Researcher: A phenylalanine sits on a loop of the target, a bacterial TfoX N-terminal domain-containing protein, at a site rich in methionine and arginine.

The target sequence: MAPREALVDRVRAALAHTPRVAEKRMFGGITFMVNGKMCISAGHQRLMCRIDPELHETAIARRGVRTVRMKGRAYRGFVYVREEAVASRRDLHYWVRLCLGFNKRAKSSRRRRKE

The starting minibinder, 69 residues long: SEEDELEDAILELVEDIYDEHKGKISPEKVLRIVAKAFPGYDYETVKRLVLRAIEIYRRVVKKFEGYEQ

The two are predicted to dock like this:
Amino acid sequence: MAPREALVDRVRAALAHTPRVAEKRMFGGITFMVNGKMCISAGHQRLMCRIDPELHETAIARRGVRTVRMKGRAYRGFVYVREEAVASRRDLHYWVRLCLGFNKRAKSSRRRRKE
Amino acid sequence: SEEDELEDAILELVEDIYDEHKGKISPEKVLRIVAKAFPGYDYETVKRLVLRAIEIYRRVVKKFEGYEQ
Repeated sequence: MAPREALVDRVRAALAHTPRVAEKRMFGGITFMVNGKMCISAGHQRLMCRIDPELHETAIARRGVRTVRMKGRAYRGFVYVREEAVASRRDLHYWVRLCLGFNKRAKSSRRRRKE
Repeated sequence: SEEDELEDAILELVEDIYDEHKGKISPEKVLRIVAKAFPGYDYETVKRLVLRAIEIYRRVVKKFEGYEQ
């Protein structure tokens, strides 16, 4: 069985030249905080991507992309992207750029303690 | 590690189960569903990881309250 590069390692490589990145274990994987804000998270076989909420419906129309829901509540601007949808480096970089683009104007939780 | 990958897979399934049931499902039923999905693994290992996944899920839900618009 051929070795498979872990999704987290692929995302880390894609962010190698991004400033102010910190890694935290949360959201069921390794979450990449950029400028102190959640940007993208790499789980077992999926990404959680934080994107412009205005792009949400367009994003979930793509194969392998679905809305993040917590207790049935949908979170606009947060999507899961299956690993199969980012198998190529080009497809992974598409999502990374989308997340980084939104990160510049994303809001942090004002009530969340720093950790 | 292999256990870290199993834990992540279990967490993803636990999240899907809670989404499907709109958060209204007992931990015992969640464990039953997950154990059935991973029959080749030691049950006590799966149980430990499911219970941990449920705790993680609860913390994640709380953190998402801060992103509400």

Modeller: Every structure and binding effect discussed here is inferred by computation, not observed.

Researcher: What comes of D19N in the binder's first helix with F64Y in its third?

Modeller: The starting design has no reliable placement, so neither residue has known partners. The pair is expected to hurt. The variant cannot be placed with confidence either, leaving no contacts to explain why.

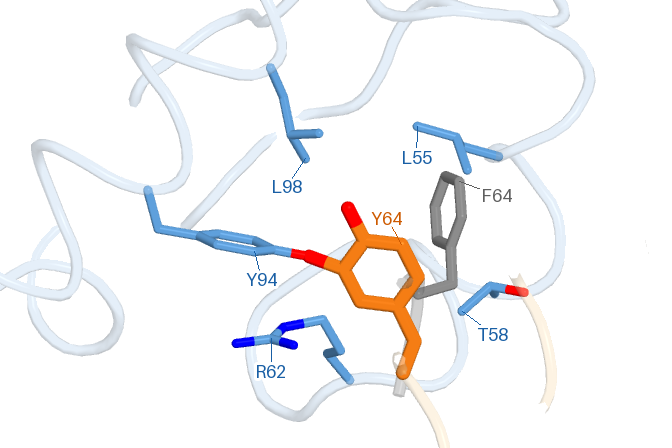
F64Y, with the old binder overlaid on the new pose near target L55, T58 and Y94, shows the old side chain in gray, the new in orange and target residues in blue. Here and below, any dashes link polar atoms that lie close in one sampled model; some don't hold up in repeat predictions, and the text doesn't count them.

Researcher: And V60Y, in helix 3?

Modeller: V60's partners are likewise unknown. This substitution is disfavored by the calculation, and the pose stays too uncertain to suggest a reason.

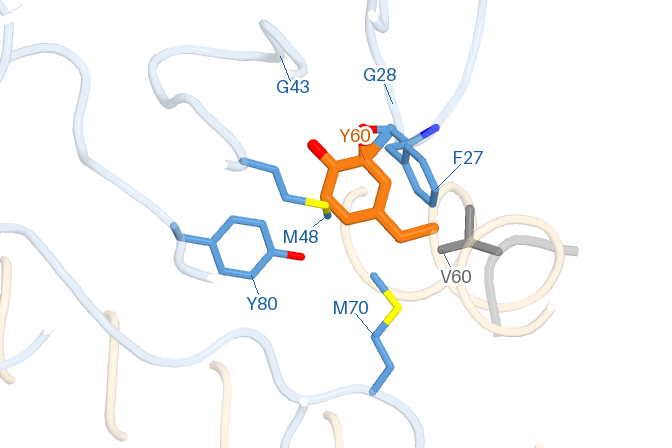
V60Y is shown with target F27, M48, M70 and Y80.

Researcher: What about D19N alone?

Modeller: D19 has no assignable contacts. Replacing it is predicted to strengthen binding greatly, and this variant becomes the parent, the design that receives further substitutions. N19 hydrogen-bonds to the target backbone at R69, K71 and G72 and rests against R69 and G72. Its amide can donate hydrogen bonds to backbone carbonyls, which aspartate cannot, and that probably anchors the loop. The first variant differs from this one only by F64Y, so tyrosine appears to be the liability there.

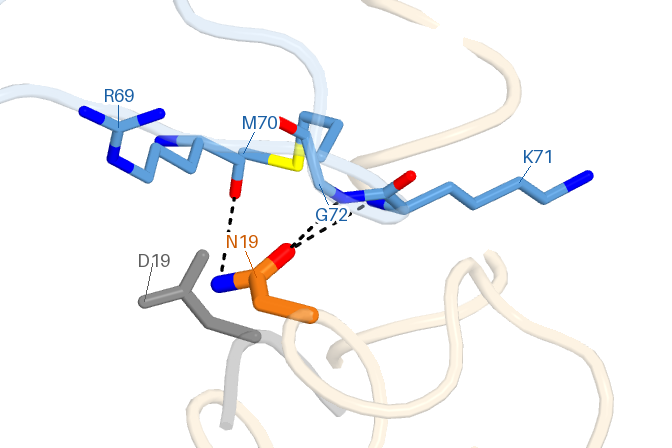
D19N is shown beside target residues R69 through G72.

Researcher: How does the parent take E12Y with Q69M?

Modeller: Binder E12 forms a salt bridge with target R82, while the terminal Q69 grazes target R76. The calculation strongly disfavors the pair. No dependable pose remains, plausibly because tyrosine cannot replace the charge pairing.

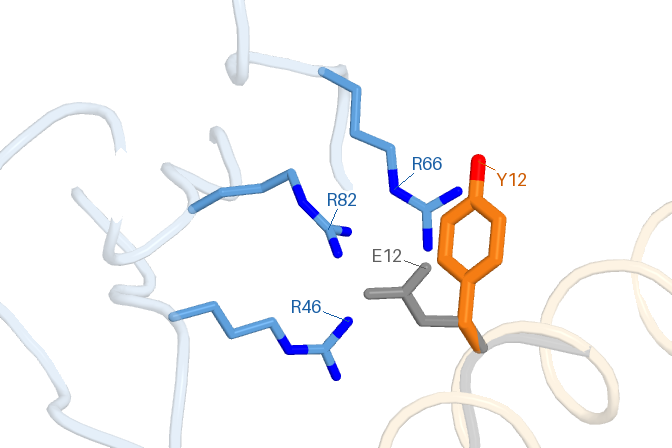
E12Y is overlaid on the parent's pose near target R46, R66 and R82.

Researcher: And Y18W with F64I?

Modeller: Y18 only brushes target K71, but F64 nestles among target F27, M48, V68, M70, Y75 and F78. Binding is predicted to weaken sharply, and the placement becomes uncertain. Isoleucine may fill that hydrophobic pocket poorly, though the tryptophan could contribute.

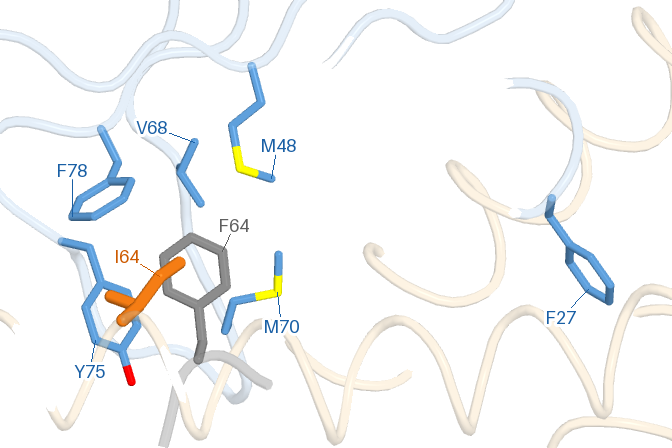
F64I is shown among target F27, M48, V68, M70, Y75 and F78.

Researcher: What do G23Y, G66W and Y67V do together?

Modeller: G23, in a binder loop, lightly touches target K71. G66 shares a backbone hydrogen bond with target R110, and Y67 lies against target R50, F78 and S109. The combination is expected to hurt badly. It has no clear pose; bulk replacing the glycines and loss of the ring at 67 are both possible causes.

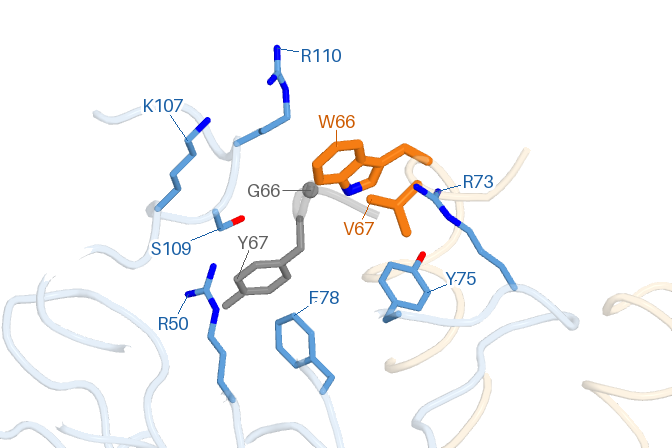
Y67V and G66W are overlaid on the parent's pose near target R50, F78, S109 and R110.

Researcher: What about E12F and D16A?

Modeller: These helix 1 acids pair with target R82 and R66, respectively. Their replacement is heavily disfavored by the calculation. The binder has no settled position, suggesting that those arginines need negatively charged partners.

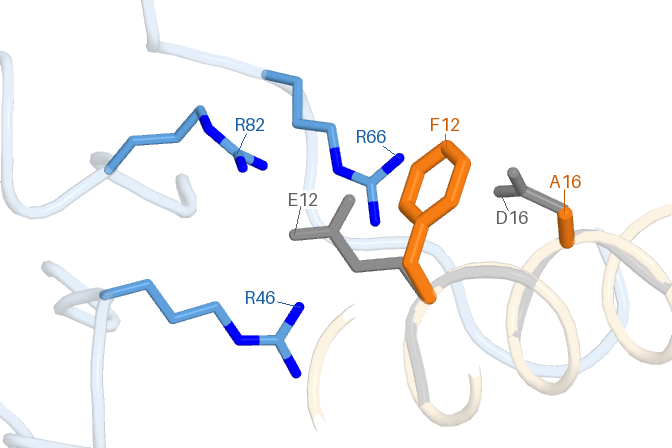
E12F and D16A are overlaid on the parent's pose beside target R46, R66 and R82.

Researcher: How do N19Y, V61E and Y67H fare?

Modeller: N19 holds the target's loop backbone, V61 contacts target M70 and K71, and Y67 meets target R50, F78 and S109. Much weaker binding is predicted, with no trustworthy pose. Losing the amide or putting charge beside methionine might be responsible, but the effects cannot be separated.

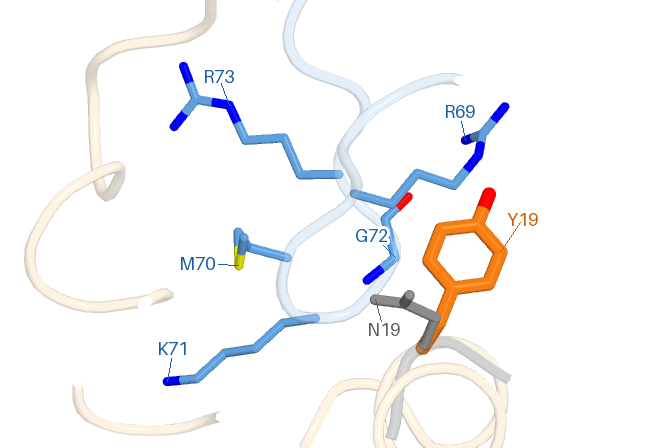
N19Y is overlaid on the parent's pose along target R69 through R73.

Researcher: And E15I, N19D and F64L?

Modeller: E15 makes salt bridges with target R46 and R66, N19 bonds to the loop, and F64 fills the pocket. This set is expected to hurt severely. The placement is unresolved, and restoring the starting aspartate at 19 could be enough to explain that.

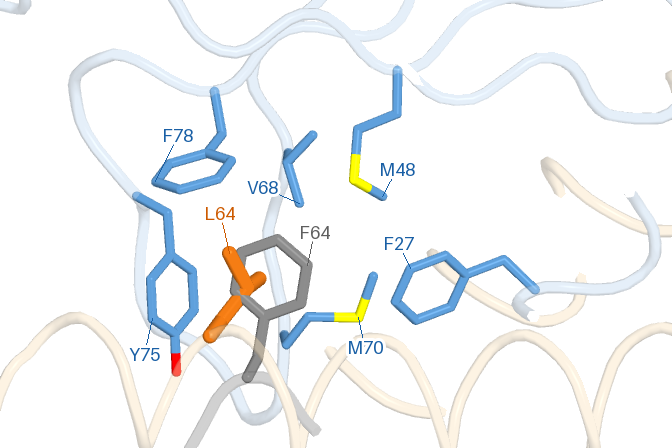
F64L is shown with target F27, M48, M70 and F78.

Researcher: What happens with D16K and N19T?

Modeller: D16 pairs with target R66, near N19's hold on the loop. The variant is strongly disfavored by the calculation and lacks a reliable pose. Lysine probably repels the arginine, and threonine may be too short to reproduce asparagine's bonds.

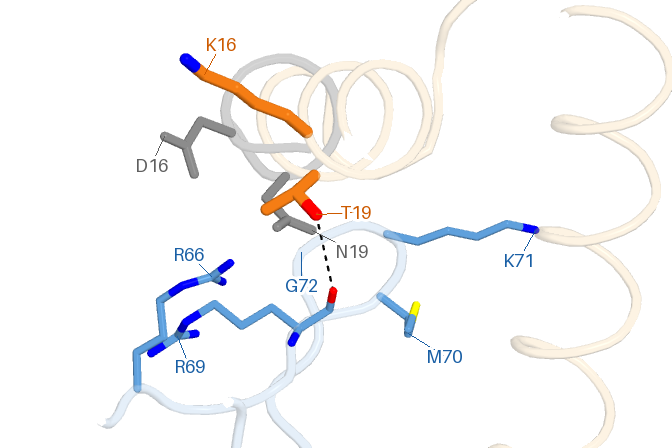
N19T and D16K are shown with target R66 and R69 through G72.

Researcher: What of E12D, K22R and Y67R?

Modeller: E12 bridges to target R82, K22 skims target K71, and Y67 leans on target R50, F78 and S109. These substitutions are predicted to weaken binding greatly, leaving the pose undefined. The shorter acid may not reach its partner, and arginine at 67 would face an already positive surface.

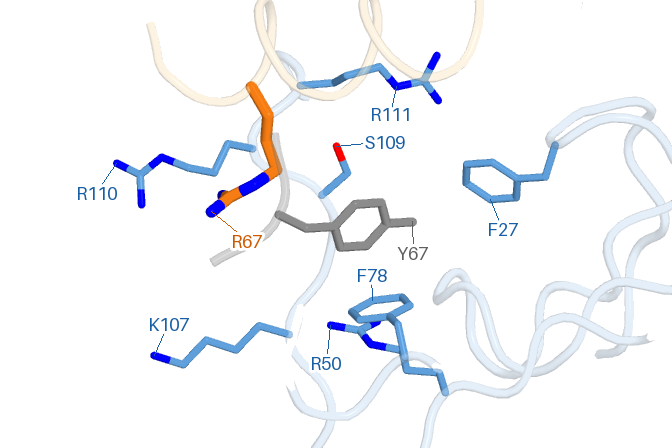
Y67R is overlaid on the parent's pose near target R50, F78, K107 and S109.

Researcher: And D4S with D8L, early in helix 1?

Modeller: D4 barely reaches target H44, while D8 contacts target H44 and Q45, hydrogen-bonding to the latter. The pair is expected to help greatly and joins N19 in the new parent. S4 makes a backbone hydrogen bond with Q45, and L8 lies against target Q45 and R82. Binder L11, E12 and I56 gain packing with target R46, R66 and H44, respectively, although F64 loses target V68. Shedding these charges may let the helix seat more closely, but neither substitution can take sole credit.

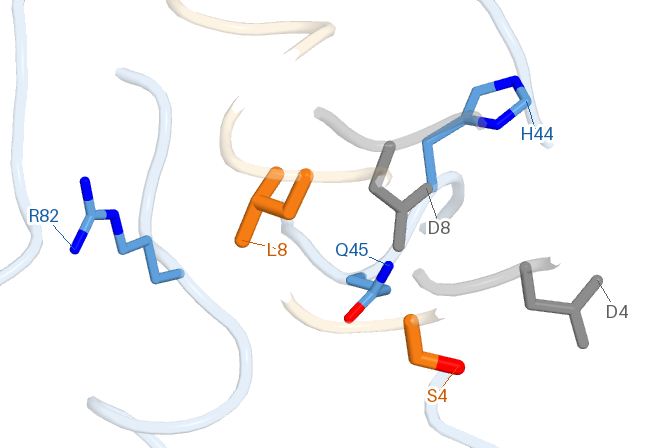
D8L and D4S are shown with target H44, Q45 and R82.

Researcher: How does that parent respond to D16N, K63R and F64Y?

Modeller: D16 pairs with target R66, K63 rests on target M26 and F27, and F64 occupies the pocket. The calculation disfavors this by a wide margin, and no firm pose emerges. Tyrosine's hydroxyl may again suit the pocket poorly, while neutralizing D16 would remove a salt bridge.

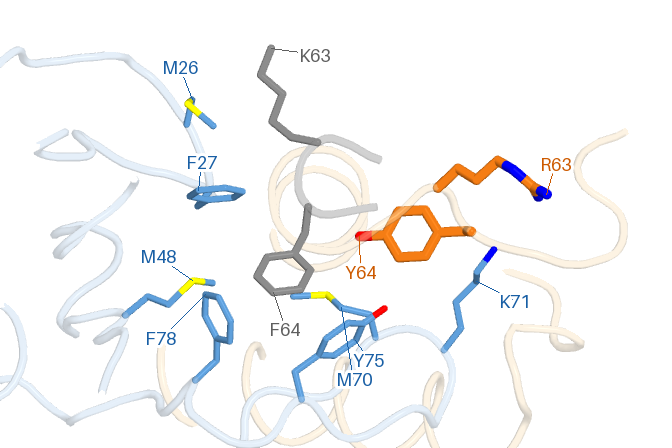
F64Y and K63R are overlaid on the parent's pose near target M26, F27, M70 and F78.

Researcher: What about N19L, K63Q and E65T?

Modeller: N19 bonds to the loop backbone, K63 contacts target M26 and F27, and E65 forms a salt bridge with target K71. Binding is predicted to be far weaker. L19 still touches target R69 and G72 but makes no hydrogen bonds, T65 merely grazes target K71 and Y75, and binder Y57 loses its bond to K71's backbone. Q63 keeps the packing and adds a bond to F27's backbone, apparently too little to offset the looser grip on the loop.

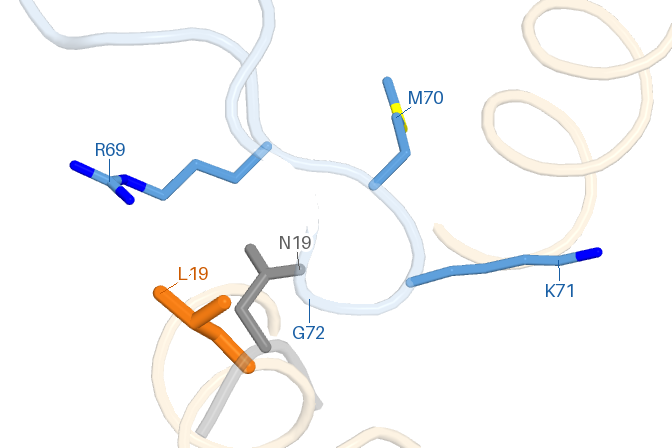
N19L is shown beside target R69, M70, K71 and G72.

Researcher: And L11Y, G23W and F64M?

Modeller: L11 lies against target R46, G23 brushes target K71, and F64 sits in the pocket. Together the substitutions are expected to hurt greatly. The binder adopts a different pose, with Y11 on target M26, F27 and M33, W23 just touching target R110, and M64 on target R20, N35 and G36. Losing the aromatic anchor may permit that rearrangement.

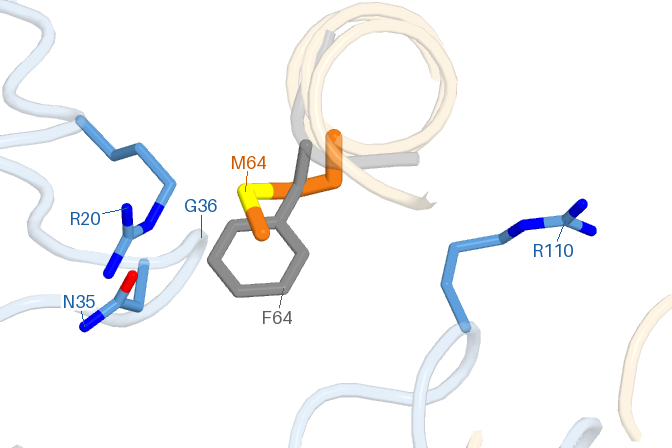
F64M is shown with the old binder overlaid on the new pose near target R20, N35 and G36.

Researcher: What do V60L, K63E and E68V do in helix 3?

Modeller: V60 contacts target F27 and M70, K63 contacts target M26 and F27, and E68 has no steady partner. The variant is favored by the calculation and becomes the parent. L60 and E63 keep those neighbors, E63 adds a hydrogen bond to F27's backbone, and binder V68 reaches target Y75 and F78. F64 regains the target's V68, while L11 shifts from target R46 to H44. Fuller hydrophobic coverage and the added bond plausibly share the credit.

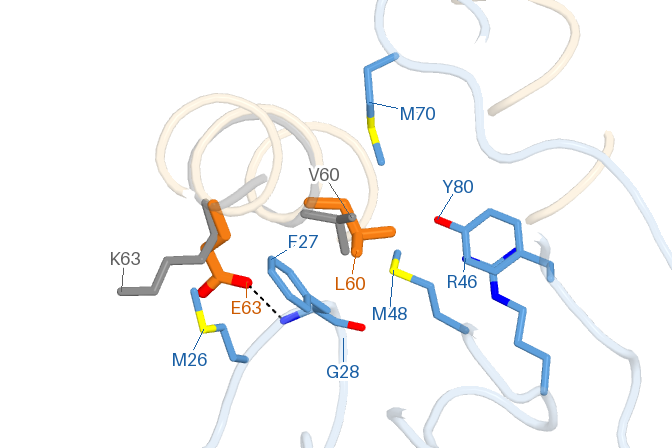
V60L and K63E are shown with target M26, F27, G28 and M70.

Researcher: And L8A with L60A?

Modeller: L8 rests on target Q45 and R82, and L60 on target F27 and M70. The pair is predicted to weaken binding. A8 keeps only Q45 and A60 only F27. Binder S4 loses its hydrogen bond, and I56 and F64 lose target H44 and V68, respectively. Alanine seems too small to span these gaps.

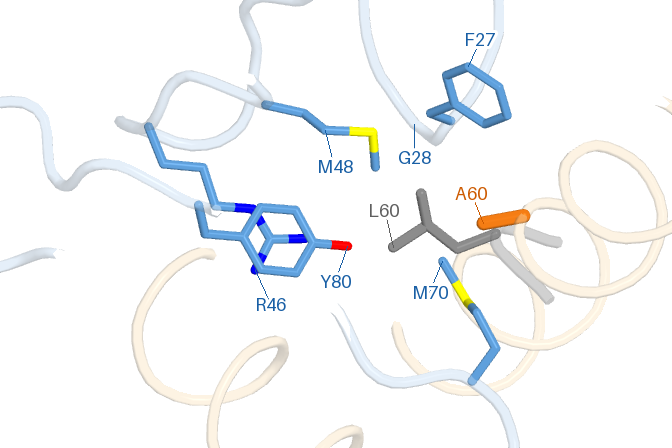
L60A is shown with target F27, M48, M70 and Y80.

Researcher: Which design ranks best overall?

Modeller: The one carrying D4S, D8L, N19 from D19N, V60L, K63E and E68V. It has a confidently modelled interface and is predicted to bind far more strongly than the start.

Its sequence: SEESELELAILELVEDIYNEHKGKISPEKVLRIVAKAFPGYDYETVKRLVLRAIEIYRRLVKEFEGYVQ

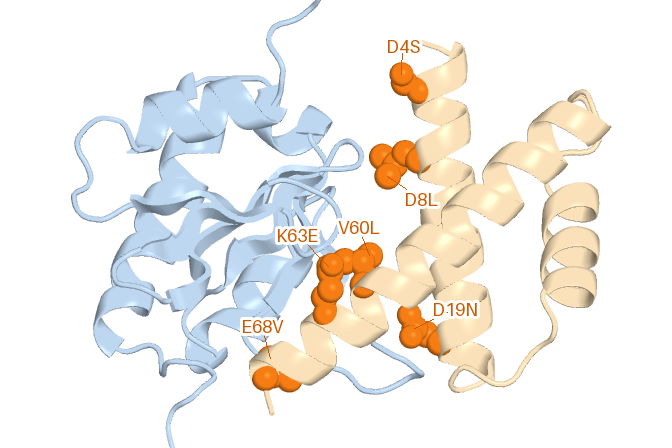
The whole final complex shows the target in pale blue, the binder in pale orange and side chains that differ from the start as orange spheres.

Researcher: What does this target want from a binder?

Modeller: The predictions most clearly favor asparagine at binder position 19, bonding to the target's R69 to G72 loop, and phenylalanine at 64, in the pocket beside target F27. Other preferences rest on grouped substitutions and are less certain.

On helix 3, they favor hydrophobic L60, V61 and V68 around the pocket, E63 bonding to F27's backbone, and Y57 and E65 holding target K71. Y67 combines ring packing with hydrogen bonds to target R50 and the M38 backbone. On helix 1, they favor acidic E12, E15 and D16 facing target R46, R66 and R82, with uncharged S4 and L8 beside target Q45.

They argue against removing those acids, replacing the amide at 19 or the plain ring at 64, shrinking the leucines at 8 and 60, and setting positive charge against the target's arginines.